# Swapping side chains on a minibinder for a Roadblock/LC7 protein

The target was a bacterial Roadblock/LC7 domain-containing protein, and the starting design was a three-helix minibinder of 83 residues. All structures and binding outcomes here were computed, and none was measured in an experiment.

Target: MNKGGMVIPEEGFSEINEVLDNLLERSSSECAFLVDKSGQLISMRGDMDKVDSAAFASLSAGNFAATSELAKLIGEEEFSVLFHEGDTESIHISIVARNIIMVIVFRTDETSLGLVRLEMKKTIKELIKLFKDLNEKSKKEKGKKQFNDSFTKSLDDEIDNLFKDKG

Starting design: SSEEQRIAFALALMRQAIEDAVEAFKAEREAIEEAGDEEAREEWEERVKRTIRPLMRLAAYLGLSESHAYSLFLEFRRLLFAR

This is the structural model for those sequences.
């Protein structure tokens, strides 16, 4: 993909997928989903061919949102970890970033919650670093892609006026 | 599709950056308002502007459309002025 403005997302997307593949290998887990809290699937890796990944991402985000309301009832803003144990399949959901959750599915007869949690913690640190590096890189580069001058000027004017109506 | 996923990734990154920035600015705003320091308030406002401009350039760098970038700016504004 050599169309100008897509280079950085493509590289970051490939690195995310590699990190998730390593997680699955090290934890002996079936699949992993990286999902934004609105339910949008960011990435899916692993062997869940019979699962509708878009539906699973949406339901996982909805589950997280519902349990965040429970957390607020007891004085928490949200739970950082959710664990759903089935007879053979289990689901672990963790916050990666403010708007991003990671969902891992594993079988209790192929791995353990302890190993999964350990590898997820390592993976979350790797993802946070990757997100931070992408953000820092964009701050330092003028970038190959820019918005047109008319839009940029209009947006700069809105930014300059951000506080004028509030005093 | 692969493009839809790349756009979702870019939007997730932008929303994370926006929310992190807003959280920090709101915490500073509370302290400044408690102290009643008008000079600090003016300096804070300028730091907000200096932060959001590069964030909008990040949207272009990540391949987001002008429509996406404007929506992100509106979200930043809404979150900043929400209690």
């Amino acid at each position: 993909m050599n169309k100008g403005g897509m280079v950085i997302p493509e590289e970051g997307f490939s690195e995310i997928n590699e990190v998730l593949d390593n997680l699955l290998e090290r934890s002996s887990s079936e699949c992993a989903f990286l999902v934004d809290k609105s339910g949008q699937l960011i990435s899916m890796r692993g062997d869940m061919d019979k699962v509708d990944s878009a539906a699973f991402a949406s339901l996982s985000a909805g589950n997280f949102a519902a349990t965040s309301e429970l957390a607020k009832l007891i004085g928490e803003e949200e739970f950082s970890v959710l664990f759903h144990e089935g007879d053979t399949e289990s689901i672990h959901i963790s916050i990666v970033a403010r708007n991003i959750i990671m969902v891992i599915v594993f079988r209790t007869d192929e791995t353990s919650l302890g190993l999964v949690r350990l590898e997820m913690k390592k993976t979350i640190k790797e993802l946070i670093k990757l997100f931070k590096d992408l953000n820092e890189k964009s701050k330092k580069e003028k970038g190959k892609k820019q918005f047109n001058d008319s839009f940029t000027k209009s947006l700069d004017d809105e930014i300059d006026n951000l506080f004028k109506d509030k005093g | 599709s692969s493009e839809e996923q790349r756009i979702a990734f870019a939007l997730a990154l932008m929303r994370q950056a926006i929310e992190d920035a807003v959280e920090a600015f709101k915490a500073e705003r509370e302290a400044i308002e408690e102290a009643g320091d008008e000079e600090a308030r003016e300096e804070w406002e300028e730091r907000v502007k200096r932060t959001i401009r590069p964030l909008m350039r990040l949207a272009a760098y990540l391949g987001l459309s002008e429509s996406h970038a404007y929506s992100l700016f509106l979200e930043f504004r809404r979150l900043l002025f929400a209690r």

Binder helix 1 set F9 among the target's hydrophobic I16, I42, F131 and L134. Further along, the binder's R15 formed a salt bridge with target D36, and its E19, D20 and E23 all paired with target R98. Helices 2 and 3 held the target's C-terminal stretch, covering F147, F151, L155, I159, L162 and F163.

Each step made two swaps in the binder and was compared with the reference, meaning the best design up to that point. Every outcome therefore belonged to a pair.

## 1. V48→E and L55→M

These helix 2 swaps brought a large predicted loss. Binder V48 had rested against target F163, while L55 only grazed target N135. The variant could not be placed reliably, so its contacts were unknown. A carboxylate beside a phenyl ring would shed water without gaining a partner, which may have contributed.

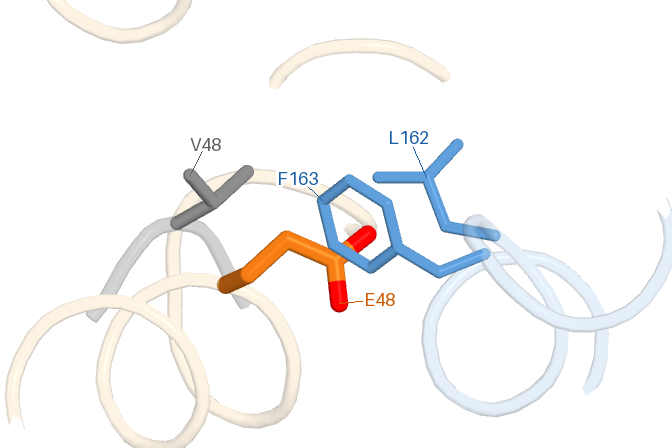
V48→E overlaid on the earlier pose near target L162 and F163, with the old side chain gray, the new one orange and target residues blue. Each close-up shows one of several predicted models, with close polar atoms joined by dashes; a bond that most other predictions lack is treated as absent in the text.

## 2. A59→W and L64→W

With tryptophan at both positions, computed binding went down. Binder A59 in helix 2 had sat against target F147, which L64 in the following loop also brushed. No trustworthy pose emerged, though two indole rings may have been too bulky for the space around that phenylalanine.

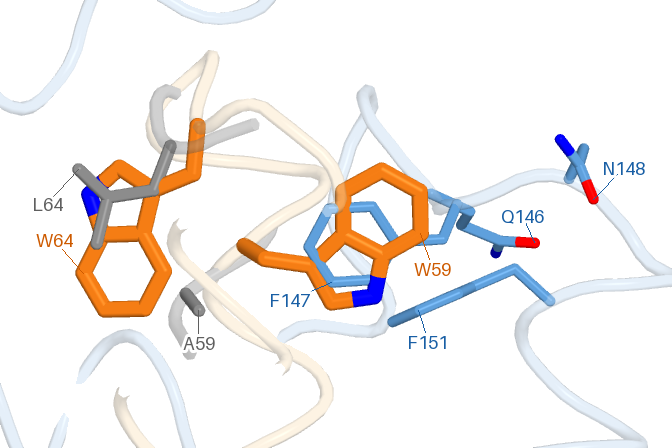
A59→W and L64→W overlaid on the earlier pose, with target Q146, F147, N148 and F151.

## 3. M56→R and Y61→R

Two arginines in helix 2 gave a predicted loss. Binder M56 had contacted target L155, and Y61 had lain against target I8, S138 and E141. The variant's placement was again uncertain. One plausible cost was putting a charge where methionine had covered a leucine.

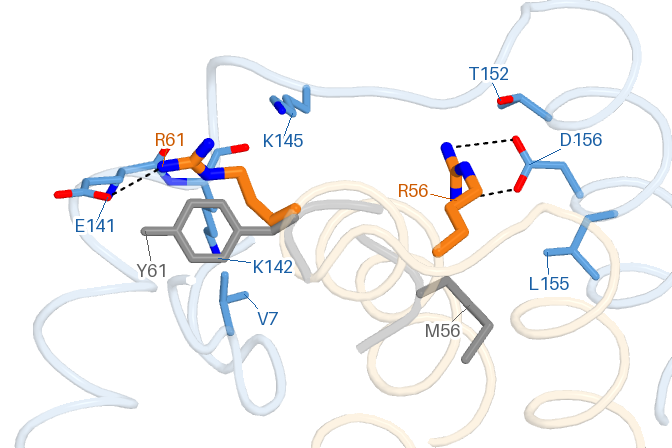
M56→R and Y61→R, with target residues including V7, E141, K145, L155 and D156.

## 4. Q5→E and K49→R

Computed binding stayed about level, and the starting design remained the reference. In helix 1, binder Q5 had touched target F13, whereas E5 found no lasting partner. In helix 2, R49 stayed against target I159 and D160 but lacked the lysine's contact with F163 and its hydrogen bond to the D160 backbone. The pose also shifted, making these local losses hard to weigh.

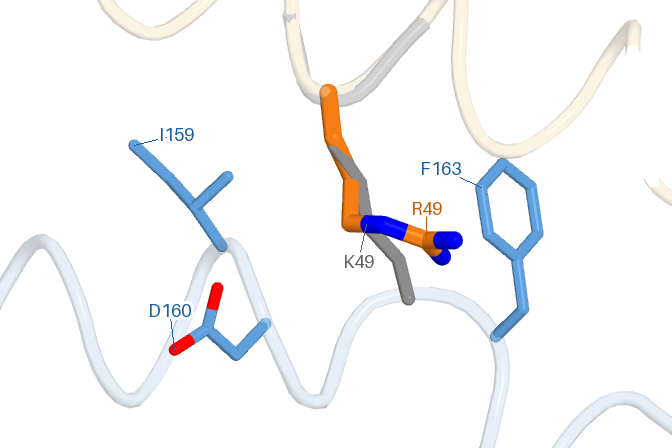
K49→R beside target I159, D160 and F163.

## 5. Q5→A and Y61→E

This pair produced neither a clear predicted gain nor a loss, and was set aside. Binder A5 left target F13 and only skimmed I42 and S43. Binder E61 traded the tyrosine's packing for faint contact with target S138 and K145. The pose moved, and binder R6 stopped leaning on target E10. Apparently neither original side chain was essential.

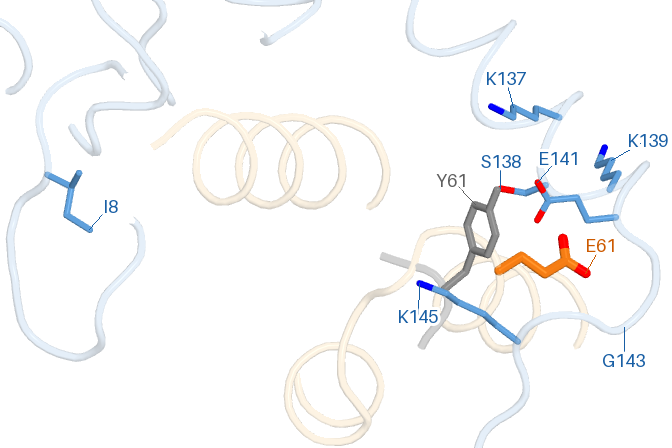
Y61→E, with target residues including I8, S138, E141 and K145.

## 6. F9→L and Y61→G

Computed binding went up sharply, and the variant became the reference. Binder L9 kept the phenylalanine's contacts with target I42 and F131, but exchanged I16 and L134 for I8 and F13. Binder G61 made only glancing contact with target V7, S138 and K145. Nearby, the binder's R57 gained a salt bridge to target D156, and its L58 and L62 settled against target K139 and S138, respectively.

Removing two aromatic rings may have let the surfaces fit more closely, with leucine keeping position 9 hydrophobic.

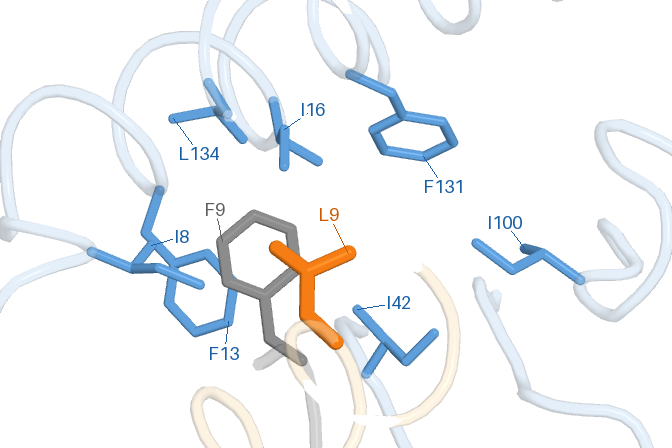
F9→L among target I8, F13, I16, I42, I100, F131 and L134.

## 7. Q16→D and L62→M

The result was a predicted gain, and both swaps were carried forward. In helix 1, binder Q16 had hydrogen-bonded to the backbone of target R98. D16 instead lay against that arginine and hydrogen-bonded to both the backbone and side chain of target N99. A short, negatively charged acceptor plausibly suited this donor-rich loop.

At the end of helix 2, L62's packing against target I8 and S138 gave way to light methionine contacts with those residues and target M6, V7 and N135. Binder R57 lost its salt bridge.

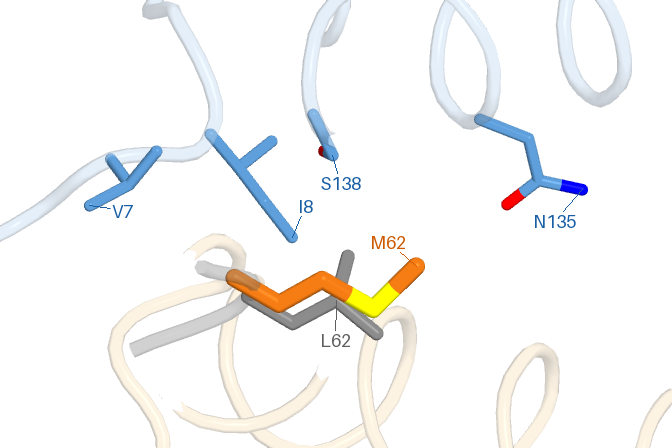
L62→M near target V7, I8, N135 and S138.

## 8. A8→L and V48→I

Enlarging these two side chains sent computed binding down. In helix 1, binder A8 had loosely bordered target D36, Q40, L41 and I42, and L8 pressed against Q40. Binder I48 met target F163 as valine had, and the bridge from binder R57 to target D156 returned. These contacts did not explain the decline.

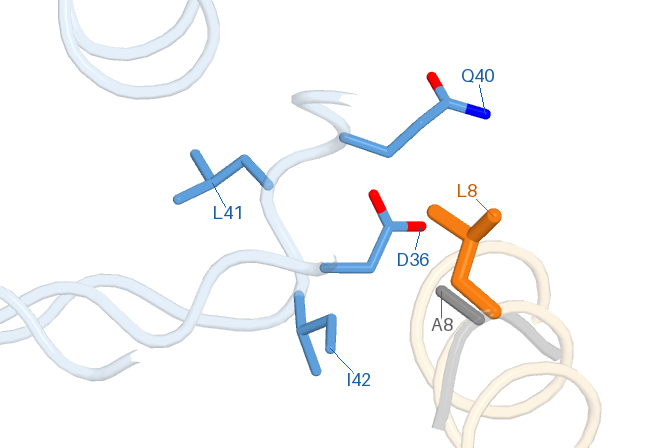
A8→L beside target D36, Q40, L41 and I42.

## 9. E45→F and F73→R

A large predicted loss followed. In helix 3, binder F73 had covered target L155, E158, I159 and L162. R73 contacted target F151 and L155 and formed a salt bridge with E158, but abandoned I159 and L162. The new charge pair probably could not repay the lost hydrophobic cover.

In helix 2, F45 touched target F163 as glutamate had, but neighbouring W44 lost that ring. Binder K49 exchanged its packing and backbone hydrogen bond with target D160 for a salt bridge, so either site could have contributed.

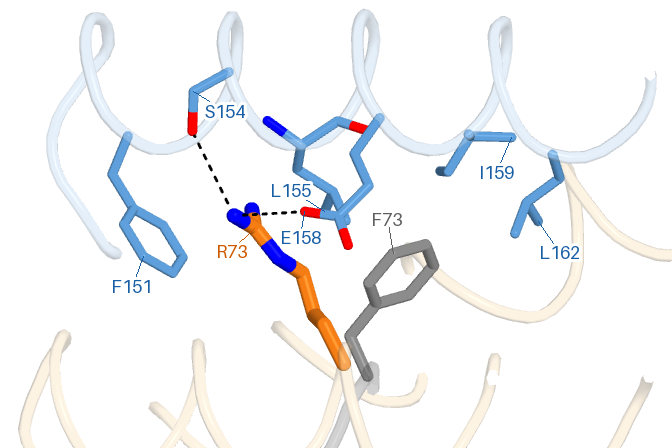
F73→R among target F151, S154, L155, E158, I159 and L162.

## 10. R6→K and E66→V

Computed binding was essentially unchanged, so the reference stood. In helix 1, binder K6 preserved the arginine's salt bridge to target E10 and its contact with F13, and added V7 and I8. In helix 3, V66 remained against target F147 and F151 but could not make the glutamate's hydrogen bonds to N148. Either those bonds mattered little or the lysine compensated.

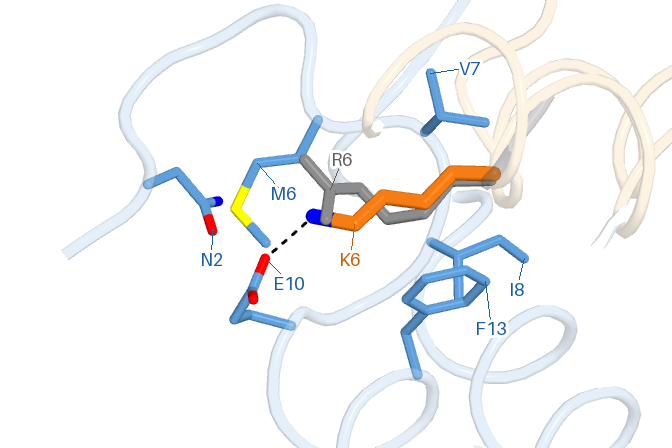
R6→K with target N2, M6, V7, I8, E10 and F13.

## 11. R6→F and S65→Q

Here computed binding went down steeply. Binder F6 lay across target I8, P9, E10 and F13, but the salt bridge to E10 was gone. In the binder's loop, Q65 only brushed target F147, as serine had, and binder R57 regained its bridge to target D156. Since lysine had been tolerated at position 6, covering an acid with an uncharged ring seemed the likelier problem.

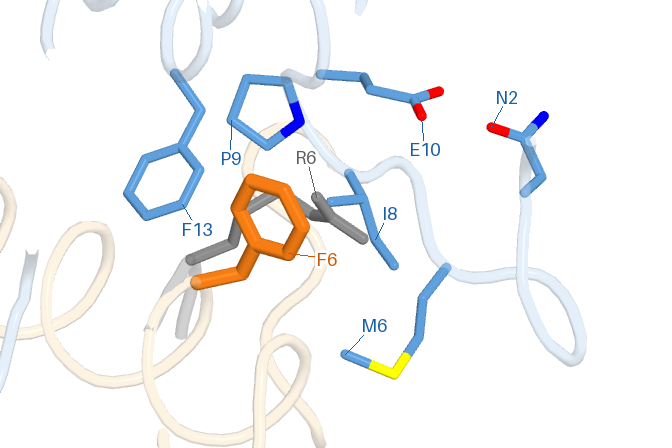
R6→F with target N2, M6, I8, P9, E10 and F13.

## 12. L58→F and E66→R

The pair came out as a predicted loss. In helix 2, binder F58 added target N135 to the leucine's contacts with S138 and K139. Binder R66 retained target F147 and F151 but dropped the hydrogen bonds to N148. The valine variant had lost those too without a net cost, pointing instead toward arginine's charge or length, or the bulk of F58.

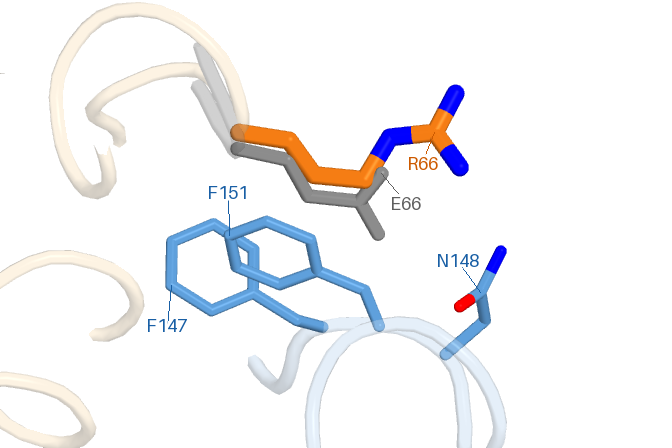
E66→R beside target F147, N148 and F151.

## 13. R41→V and R53→K

These helix 2 swaps left computed binding about where it was, and neither was kept. Binder position 41 had no consistent target partner before or after. Binder R53 had bridged to both target D156 and D160, whereas K53 bridged only to D160 while touching D156 and I159. Binder R57 took up the bridge to target D156, possibly filling the gap.

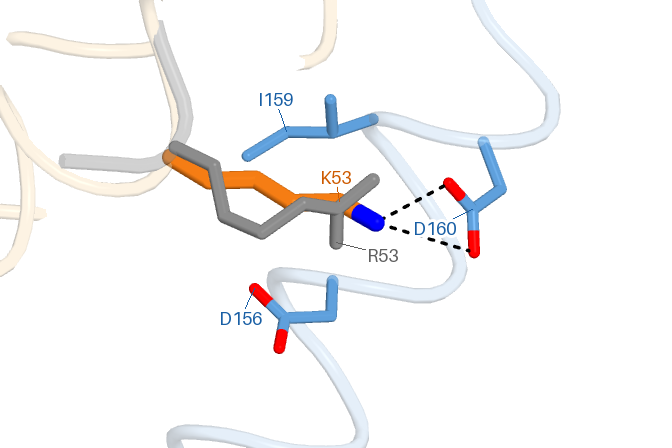
R53→K facing target D156, I159 and D160.

## 14. M62→V and Y70→F

Computed binding went down with this pair. Binder V62 stayed lightly in touch with target V7, I8 and S138 but no longer reached M6 or N135. In helix 3, F70 kept target F151 but lost the tyrosine's packing and hydrogen bond with target E158. The missing hydroxyl, valine's shorter reach or both may have been responsible.

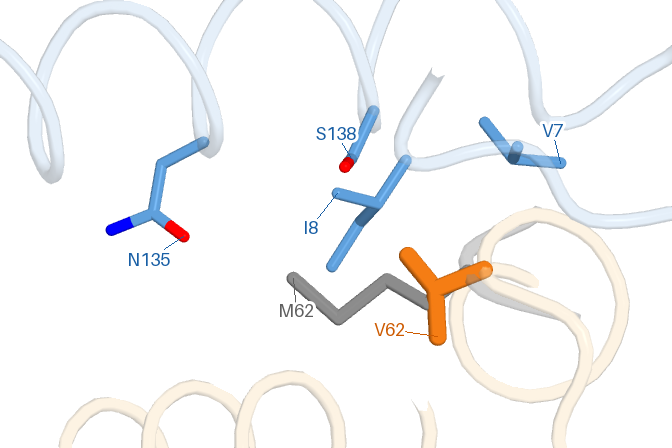
M62→V near target V7, I8, N135 and S138.

## 15. R57→Q and A60→H

The two helix 2 swaps yielded a predicted gain and entered the reference. Binder R57 had lacked a stable partner in the preceding reference, and Q57 just reached target Q146. Binder H60 kept alanine's contacts with target Q146 and F147 and added a hydrogen bond to the Q146 backbone. Binder M62 also gained a backbone-to-backbone hydrogen bond with target I8. Together these bonds may have steadied two target loops against the binder.

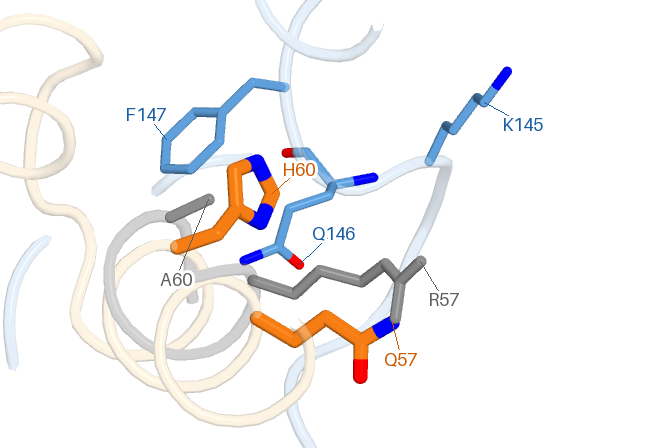
A60→H and R57→Q beside target K145, Q146 and F147.

## The resulting design

The step 15 design was the best overall, with a large predicted gain over the start and a confidently modelled interface. It carried F9→L, Q16→D, R57→Q, A60→H, Y61→G and L62→M.

Final design: SSEEQRIALALALMRDAIEDAVEAFKAEREAIEEAGDEEAREEWEERVKRTIRPLMQLAHGMGLSESHAYSLFLEFRRLLFAR

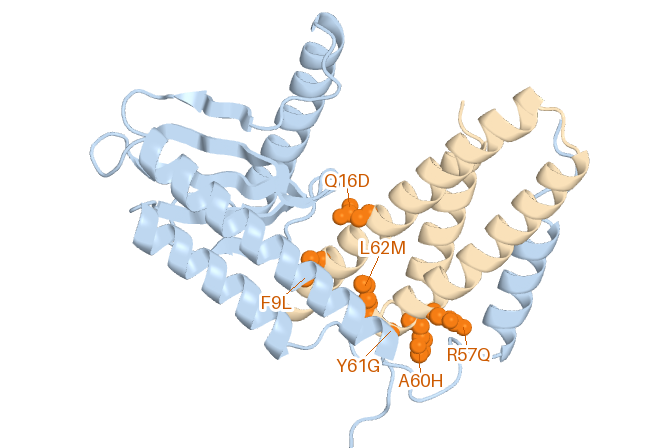
The whole final complex, with the target pale blue, the binder pale orange and side chains that differ from the start as orange spheres.

## What this target wants from a binder

On binder helix 1, the predictions favored leucine at 9 for the hydrophobic patch around target I42 and F131, and a positive charge at 6 for target E10. The target's R98–N99 loop suited acids: aspartate at binder position 16, alongside the unvaried E19, D20 and E23.

Along the target's C-terminal stretch, the favored designs kept hydrophobic cover from binder V48, M56 and F73, a basic residue at 53 facing target D160, and tyrosine at 70 for target E158. Near the end of helix 2, they combined small residues at 59 and 61 with a hydrogen-bonding histidine at 60 and a flexible methionine at 62.

Although no swap was tested alone, the predictions argued against charge at binder positions 48, 56 and 73, an aromatic ring at 6, arginine at 66, and extra bulk at 8, 48, 58, 59 and 64. An added salt bridge was a poor guide by itself: the one from binder R57 to target D156 appeared alongside a predicted gain, predicted losses and no change.